# Building a Nanobody Interface on Antitermination Protein Q, One Substitution at a Time

The target was antitermination protein Q from *Alteromonas*, and the binder was a nanobody.

Target sequence: MKDVNQDTSETETLLNEWGKWARMGLGLNIGRGDSNNVYFINDDMALLIDRLVAELKRDRPLLASIVVMYYRSDYNYPMLANALKIGETKARSLHKSAICWIDGALVGFTLEVNIA

Starting nanobody sequence: QVQLVESGGGLVQAGGSLRLSCAVSGRTFGLYPLGWFRQAPGKEREFVAGIHKLGWLTYVADSAKGRFTISRDNAKNSVYLQMDSLKPEDTALYYCAAANFRKTPALERVDAYDYWGQGTQVTVSS

A model of the two together, with the target as the first chain:
Amino acid sequence: MKDVNQDTSETETLLNEWGKWARMGLGLNIGRGDSNNVYFINDDMALLIDRLVAELKRDRPLLASIVVMYYRSDYNYPMLANALKIGETKARSLHKSAICWIDGALVGFTLEVNIA
Amino acid sequence: QVQLVESGGGLVQAGGSLRLSCAVSGRTFGLYPLGWFRQAPGKEREFVAGIHKLGWLTYVADSAKGRFTISRDNAKNSVYLQMDSLKPEDTALYYCAAANFRKTPALERVDAYDYWGQGTQVTVSS
Repeated sequence: MKDVNQDTSETETLLNEWGKWARMGLGLNIGRGDSNNVYFINDDMALLIDRLVAELKRDRPLLASIVVMYYRSDYNYPMLANALKIGETKARSLHKSAICWIDGALVGFTLEVNIA
Repeated sequence: QVQLVESGGGLVQAGGSLRLSCAVSGRTFGLYPLGWFRQAPGKEREFVAGIHKLGWLTYVADSAKGRFTISRDNAKNSVYLQMDSLKPEDTALYYCAAANFRKTPALERVDAYDYWGQGTQVTVSS
């Protein structure tokens, strides 16, 4: 059953762009030409996602690991399942749970942002 | 249960600008994807611009691209349409709409939207 408030497609798009941004920061895109114009997400949004993932890691480290591995390290579900010693069905379920947690945090941020 | 109220319409000369606002109210517990549509006399309602719930992913119809900008303020539960470089063919009744994502959403489709405002008139004189 889908709820209007559970549409996570925008958050999934942002997480993919965050992964691209993070890989640039890890030296995967070498050189002076790798500016913020190479990814579709600005630094402020990417750093917000960094903070949310760090917060998630504090309370639910398995979910945070899945987010980092999936989006930053480009793991697929078989690779997640093998690395984390879980079934693929559980890996998919935990991935969805992590997306929903991040989506809820982003919604909350948009309600609390100081815009005059 | 969800009400949408448009404002900001009026008469403007070609080349001018207007900013439309739409306030979303009622007993809601979430944020909706929102859209702007318009309807000129004798024509079908057409998509103008849409915005997802977080406000980062947007779409603008080809006829408005580069001239119109959609944005939202979730603290005020409002959506805006900034219309620049207005042309006489932009003359229409402009509607604000809120989407229902129970199916695969397509923000440019009229049938993606369950809730509609009464519209605000924009008239662009030559």

Every structure, contact and change in binding described here was computed from models, and none has been tested in the laboratory.

## 1. H52→R/K53→I

Counting sequentially along the nanobody chain, both positions sit in CDR2. In the starting design, H52 lay against the target's E10. K53 did more: its side chain hydrogen-bonded to the backbone of D7 and formed a salt bridge with D103, while its own backbone hydrogen-bonded to E10.

The mutant was predicted to bind far more weakly, so the starting design remained the running best. The model no longer settled on a dependable placement, leaving no new contacts to read. A likely reason is that isoleucine, being uncharged, could not replace lysine's salt bridge with D103.

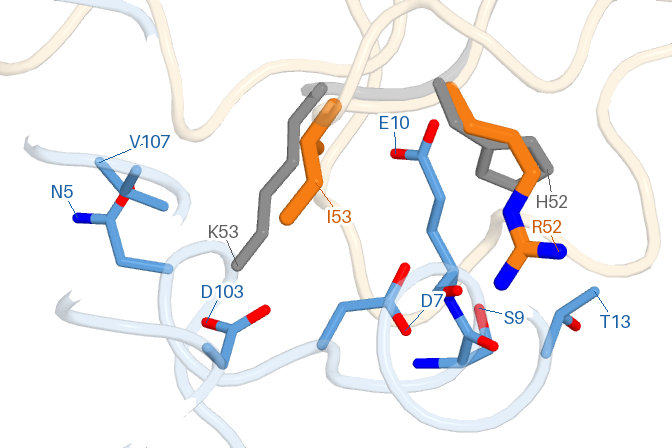
Close-up of H52→R/K53→I laid onto the earlier pose, with the old side chains gray, the new ones orange and target residues including D7, E10 and D103 blue. Here and below, any dashes link polar atoms that lie close in one sampled model; the text goes by what most predictions agree on, which may be fewer bonds.

## 2. L54→F/G55→D

Next came the two neighbors further along CDR2. L54 packed against E10, L106 and V107 on the target's helices, and its backbone hydrogen-bonded to E10. G55 offered only a backbone hydrogen bond, also to E10.

Predicted affinity decreased sharply, and the starting design stayed in front. No reliable pose emerged for the mutant. The aspartate probably hurt by bringing negative charge close to E10, which is itself acidic, but the larger phenylalanine may have contributed too.

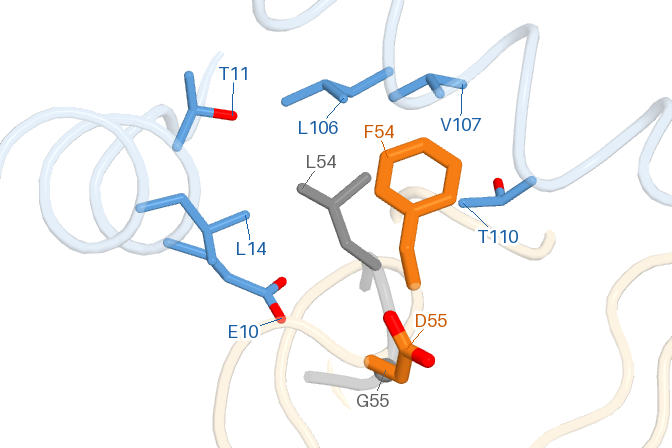
Close-up of L54→F/G55→D laid onto the earlier pose, with target residues including E10, L106 and V107.

## 3. L54→V/F101→A

This mutant paired L54, with the contacts just described, with F101 in CDR3, which made only marginal contact with the target's K2, V4 and D7.

The modelled interface deteriorated badly, and the running best did not change. The binding arrangement could not be placed with confidence. Both substitutions removed hydrophobic bulk, which may explain the loss, though the pair doesn't show which one mattered more.

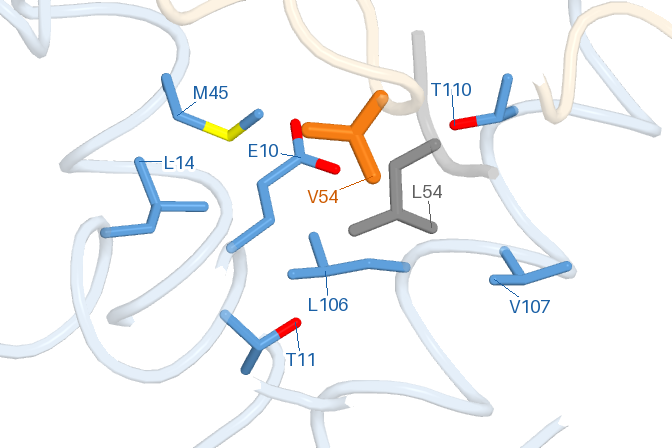
Close-up of L54→V, with target residues including E10, L106, V107 and T110.

## 4. Y32→M/A99→V

Here the substitutions fell in CDR1 and CDR3. Neither Y32 nor A99 held a steady contact with the target in the starting design.

Even so, the mutant was expected to be a much weaker binder, and it was set aside. Its pose was too uncertain to interpret. The contacts do not explain this result. An effect on the shape of the nanobody's own loops is possible, but nothing here demonstrates it.

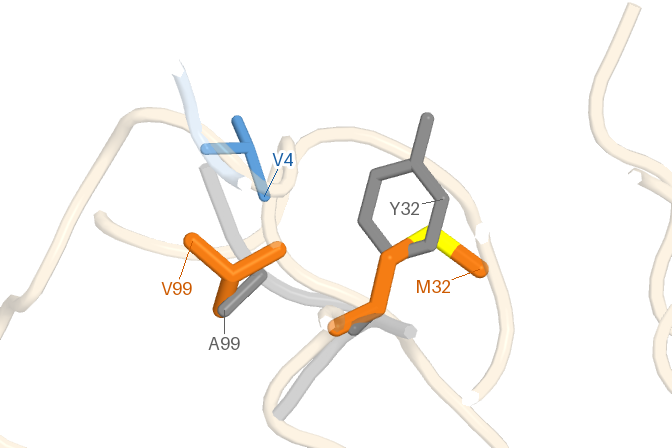
Close-up of Y32→M/A99→V laid onto the earlier pose, with the target's V4.

## 5. H52→K/K53→R

Attention returned to the first pair in CDR2: H52, resting against E10, and K53, with its links to D7, E10 and D103.

This mutant was predicted to bind more tightly, and both substitutions were carried forward in the new running best. K52 still packed on E10, and R53 reproduced every contact K53 had made. Nearby, W56 gained packing against E10. One plausible contribution is the positive charge of K52 beside the negative E10, but the two changes were not separated.

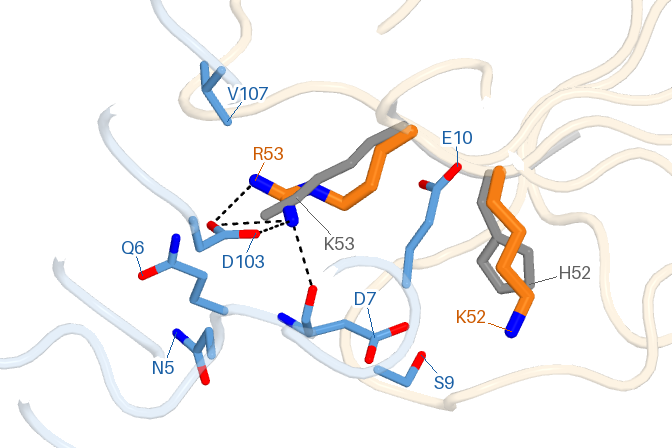
Close-up of H52→K/K53→R, with target residues including D7, E10 and D103.

## 6. K52→H/L54→H

Two histidines entered CDR2, the first restoring the starting residue at 52. K52 packed on E10. L54 now touched T110 as well as E10, L106 and V107, and kept its backbone hydrogen bond to E10.

Affinity was expected to be greatly reduced, so K52 and L54 stayed. No trustworthy pose was found. Since the starting design had accommodated H52, the likelier problem was a polar ring replacing L54 beside L106 and V107, although this mutant alone cannot settle it.

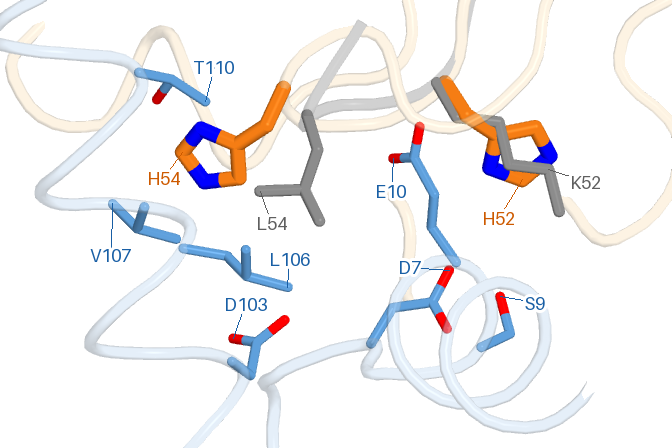
Close-up of K52→H/L54→H laid onto the earlier pose, with target residues including E10, L106 and V107.

## 7. L54→D/T104→N

The same leucine, with its packing on E10, L106, V107 and T110, was now paired with T104, a CDR3 residue that made slight contact with D7.

The mutant was predicted to bind far more weakly, and the running best stood. The model gave no dependable arrangement. Aspartate is negatively charged, so repulsion from the nearby E10 is a reasonable inference, alongside the loss of hydrophobic surface.

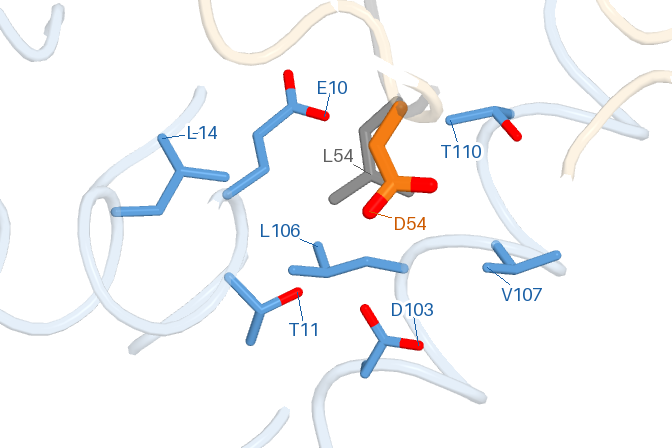
Close-up of L54→D laid onto the earlier pose, with target residues including E10, D103, L106 and V107.

## 8. K52→Y/L57→H

Both substitutions again lay in CDR2. K52 packed on E10, while L57 packed on E10 and T13 and hydrogen-bonded to E10 through its backbone.

Predicted affinity fell steeply, and neither change was kept. This time there was a pose to examine, and it had shifted. H57 hydrogen-bonded to the backbone of F40 and packed on that residue, Y52 only grazed E10, and R53 lost its hydrogen bond to the D7 backbone. Tyrosine lacks lysine's positive charge, which may have weakened the hold on E10. The new contacts at F40 evidently did not compensate in the model.

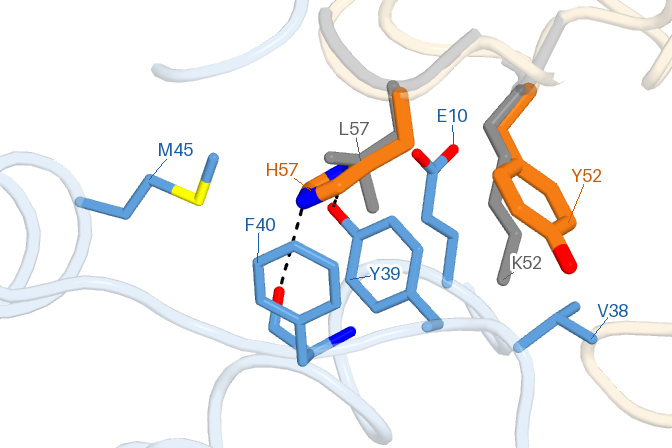
Close-up of K52→Y/L57→H, with the old binder laid onto the new pose and target residues including E10 and F40.

## 9. L54→P/L57→N

Two CDR2 leucines changed together: L54, packed on E10, L106, V107 and T110, and L57, packed on E10 and T13. Both also held E10 through their backbones.

The modelled interface worsened greatly, and both leucines were retained. The mutant had no well-defined pose. Proline is smaller than leucine and asparagine is polar, so a loss of hydrophobic contact is the simplest inference, with the blame left undivided.

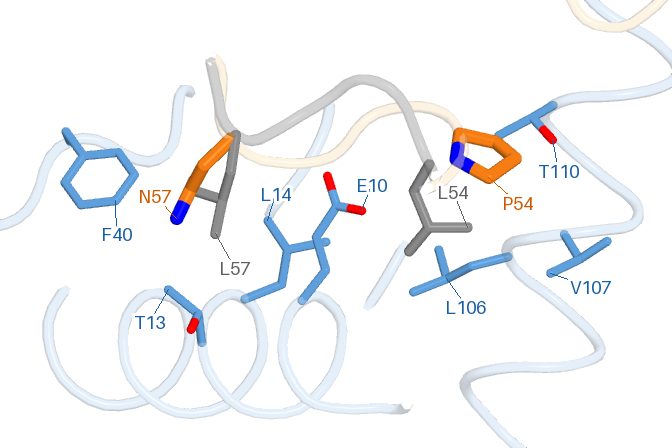
Close-up of L54→P/L57→N laid onto the earlier pose, with target residues including E10, T13, L106 and V107.

## 10. W56→H/F101→T

W56, in CDR2, packed on E10, L14, I41, N42 and M45, and its backbone hydrogen-bonded to E10. F101, in CDR3, packed on N5.

The mutant was expected to be a far weaker binder, leaving the running best in place. Its position on the target could not be resolved. Both substitutions exchanged a large aromatic side chain for a smaller, more polar one, probably sacrificing contact area. W56 had more contacts to lose, but its effect was not isolated.

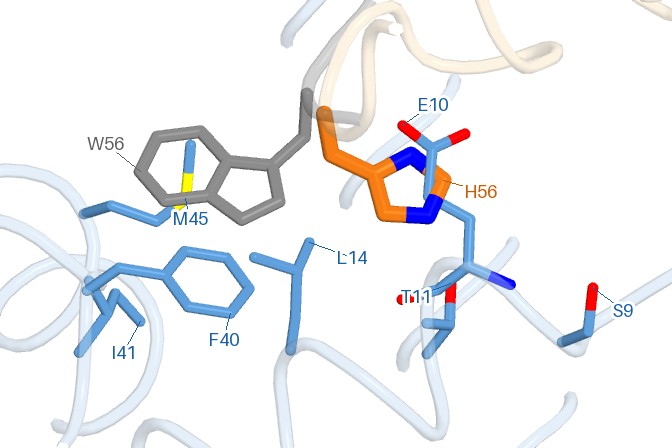
Close-up of W56→H laid onto the earlier pose, with target residues including E10, L14, I41 and M45.

## 11. L54→Q/L57→Y

The two leucines changed together once more, starting from the same contacts: L54 with E10, L106, V107 and T110, and L57 with E10 and T13.

Binding was predicted to be much weaker, and the leucines remained. No convincing pose appeared. Glutamine is close to leucine in size but polar, suggesting that size alone does not satisfy the surface around L106 and V107. The bulkier Y57 could also have contributed.

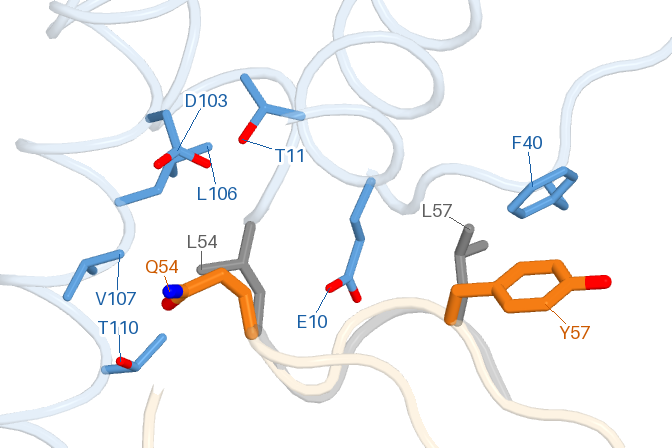
Close-up of L54→Q/L57→Y laid onto the earlier pose, with target residues including E10, L106 and V107.

## 12. L54→A/R102→A

Alanine replaced L54 in CDR2 and R102 in CDR3. L54 had its usual packing, whereas R102 just brushed N5.

Predicted affinity dropped heavily, so neither alanine was carried forward. The pose was again unreliable. Given how little R102 touched, the shortened side chain at 54 is the likelier cause: alanine is hydrophobic but too small to cover the same surface.

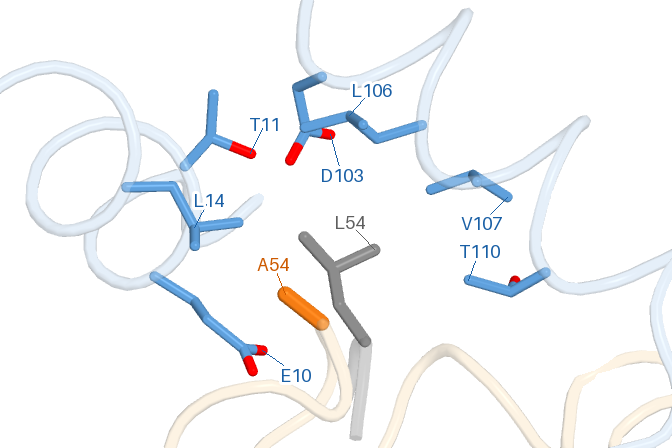
Close-up of L54→A laid onto the earlier pose, with target residues including E10, L106, V107 and T110.

## 13. L54→R/T104→Y

Position 54 now received a long, positively charged side chain, while T104, which lightly touched D7, became tyrosine.

The mutant was predicted to bind far more weakly, and the running best held. The model did not converge on a clear placement. Arginine might have been expected to suit the acidic E10 and D103, so the result hints that charge could not replace hydrophobic contact here. The larger Y104 remains a possible contributor.

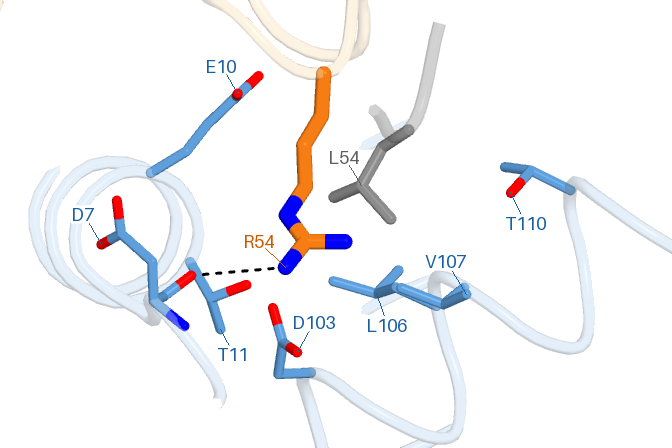
Close-up of L54→R, with target residues including E10, D103, L106 and V107.

## 14. R53→K/R102→N

R53 hydrogen-bonded to the D7 backbone, bridged to D103 and held E10 through its own backbone. R102 made slight contact with N5. This mutant returned 53 to lysine and put asparagine at 102.

The modelled interface improved, and both substitutions joined the new running best. K53 kept all of R53's contacts and added packing on N5 and V107. K52 gained a salt bridge with D7, and N102 lightly touched V4 and Q6. The added charge pairing probably helped, but the contribution of each substitution is unresolved.

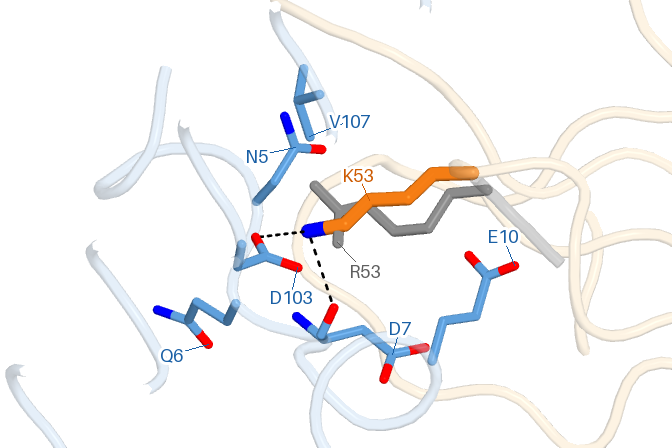
Close-up of R53→K, with target residues including N5, D7, D103 and V107.

## 15. L54→I/L57→W

L54 packed on E10, L106 and V107, and L57 on E10 and T13. Each also hydrogen-bonded to E10 through its backbone.

The mutant was expected to bind much more weakly, and the previous best was kept. No secure pose was obtained. Isoleucine matches leucine in size and hydrophobicity, so those properties do not explain a loss at 54. Tryptophan's bulk at 57 is a possible cause, but not a proven one.

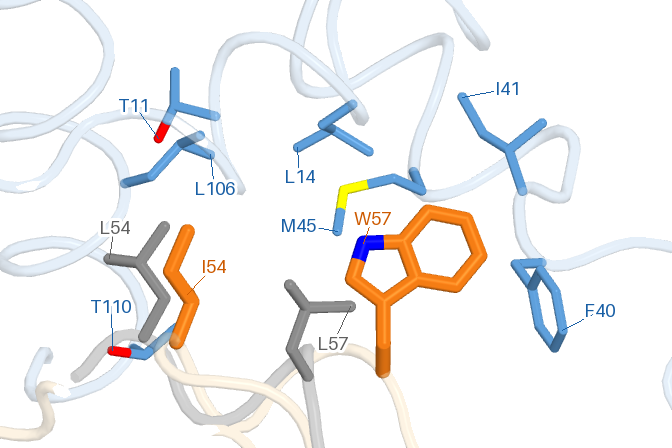
Close-up of L54→I/L57→W, with target residues including L14, F40, L106 and T110.

## The overall best

The overall best was the mutant from trial 14, predicted to bind far more tightly than the starting design, with moderate confidence in its interface. Position 53 had gone from lysine to arginine and back, so only H52→K and R102→N separated it from the start.

Final nanobody sequence: QVQLVESGGGLVQAGGSLRLSCAVSGRTFGLYPLGWFRQAPGKEREFVAGIKKLGWLTYVADSAKGRFTISRDNAKNSVYLQMDSLKPEDTALYYCAAANFNKTPALERVDAYDYWGQGTQVTVSS

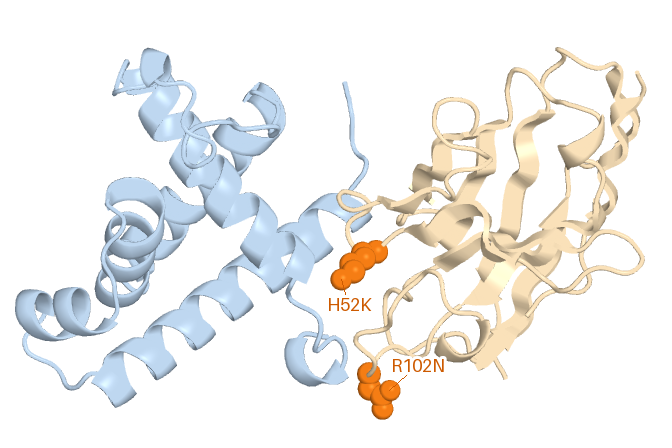
The whole final complex, with the target pale blue, the binder pale orange and the side chains that differ from the start shown as orange spheres.

## What this target wants from a binder

The predictions favored a CDR2-centered interface. At 52 and 53, they favored positive side chains facing the acidic D7, E10 and D103. Lysine served at 52, and either lysine or arginine at 53; uncharged I53 appeared only in a failed pair. R52 was tried only beside I53, so it remains unjudged.

At 54, leucine was favored against L106 and V107. Nine replacements, whether smaller, larger, polar or charged, all came out far worse, though always with a partner substitution. Leucine was likewise favored at 57, where histidine, asparagine, tyrosine and tryptophan all appeared in failed pairs. The evidence for keeping G55 and the broad, aromatic W56 is thinner, with one paired trial each.

CDR3 played a lighter part. N102 was compatible with the best design, while both losses of F101 came alongside changes in CDR2. The predictions advise against adding negative charge near E10, trimming the hydrophobic contacts of CDR2, or assuming that residues without target contacts, such as Y32 and A99, can be changed freely.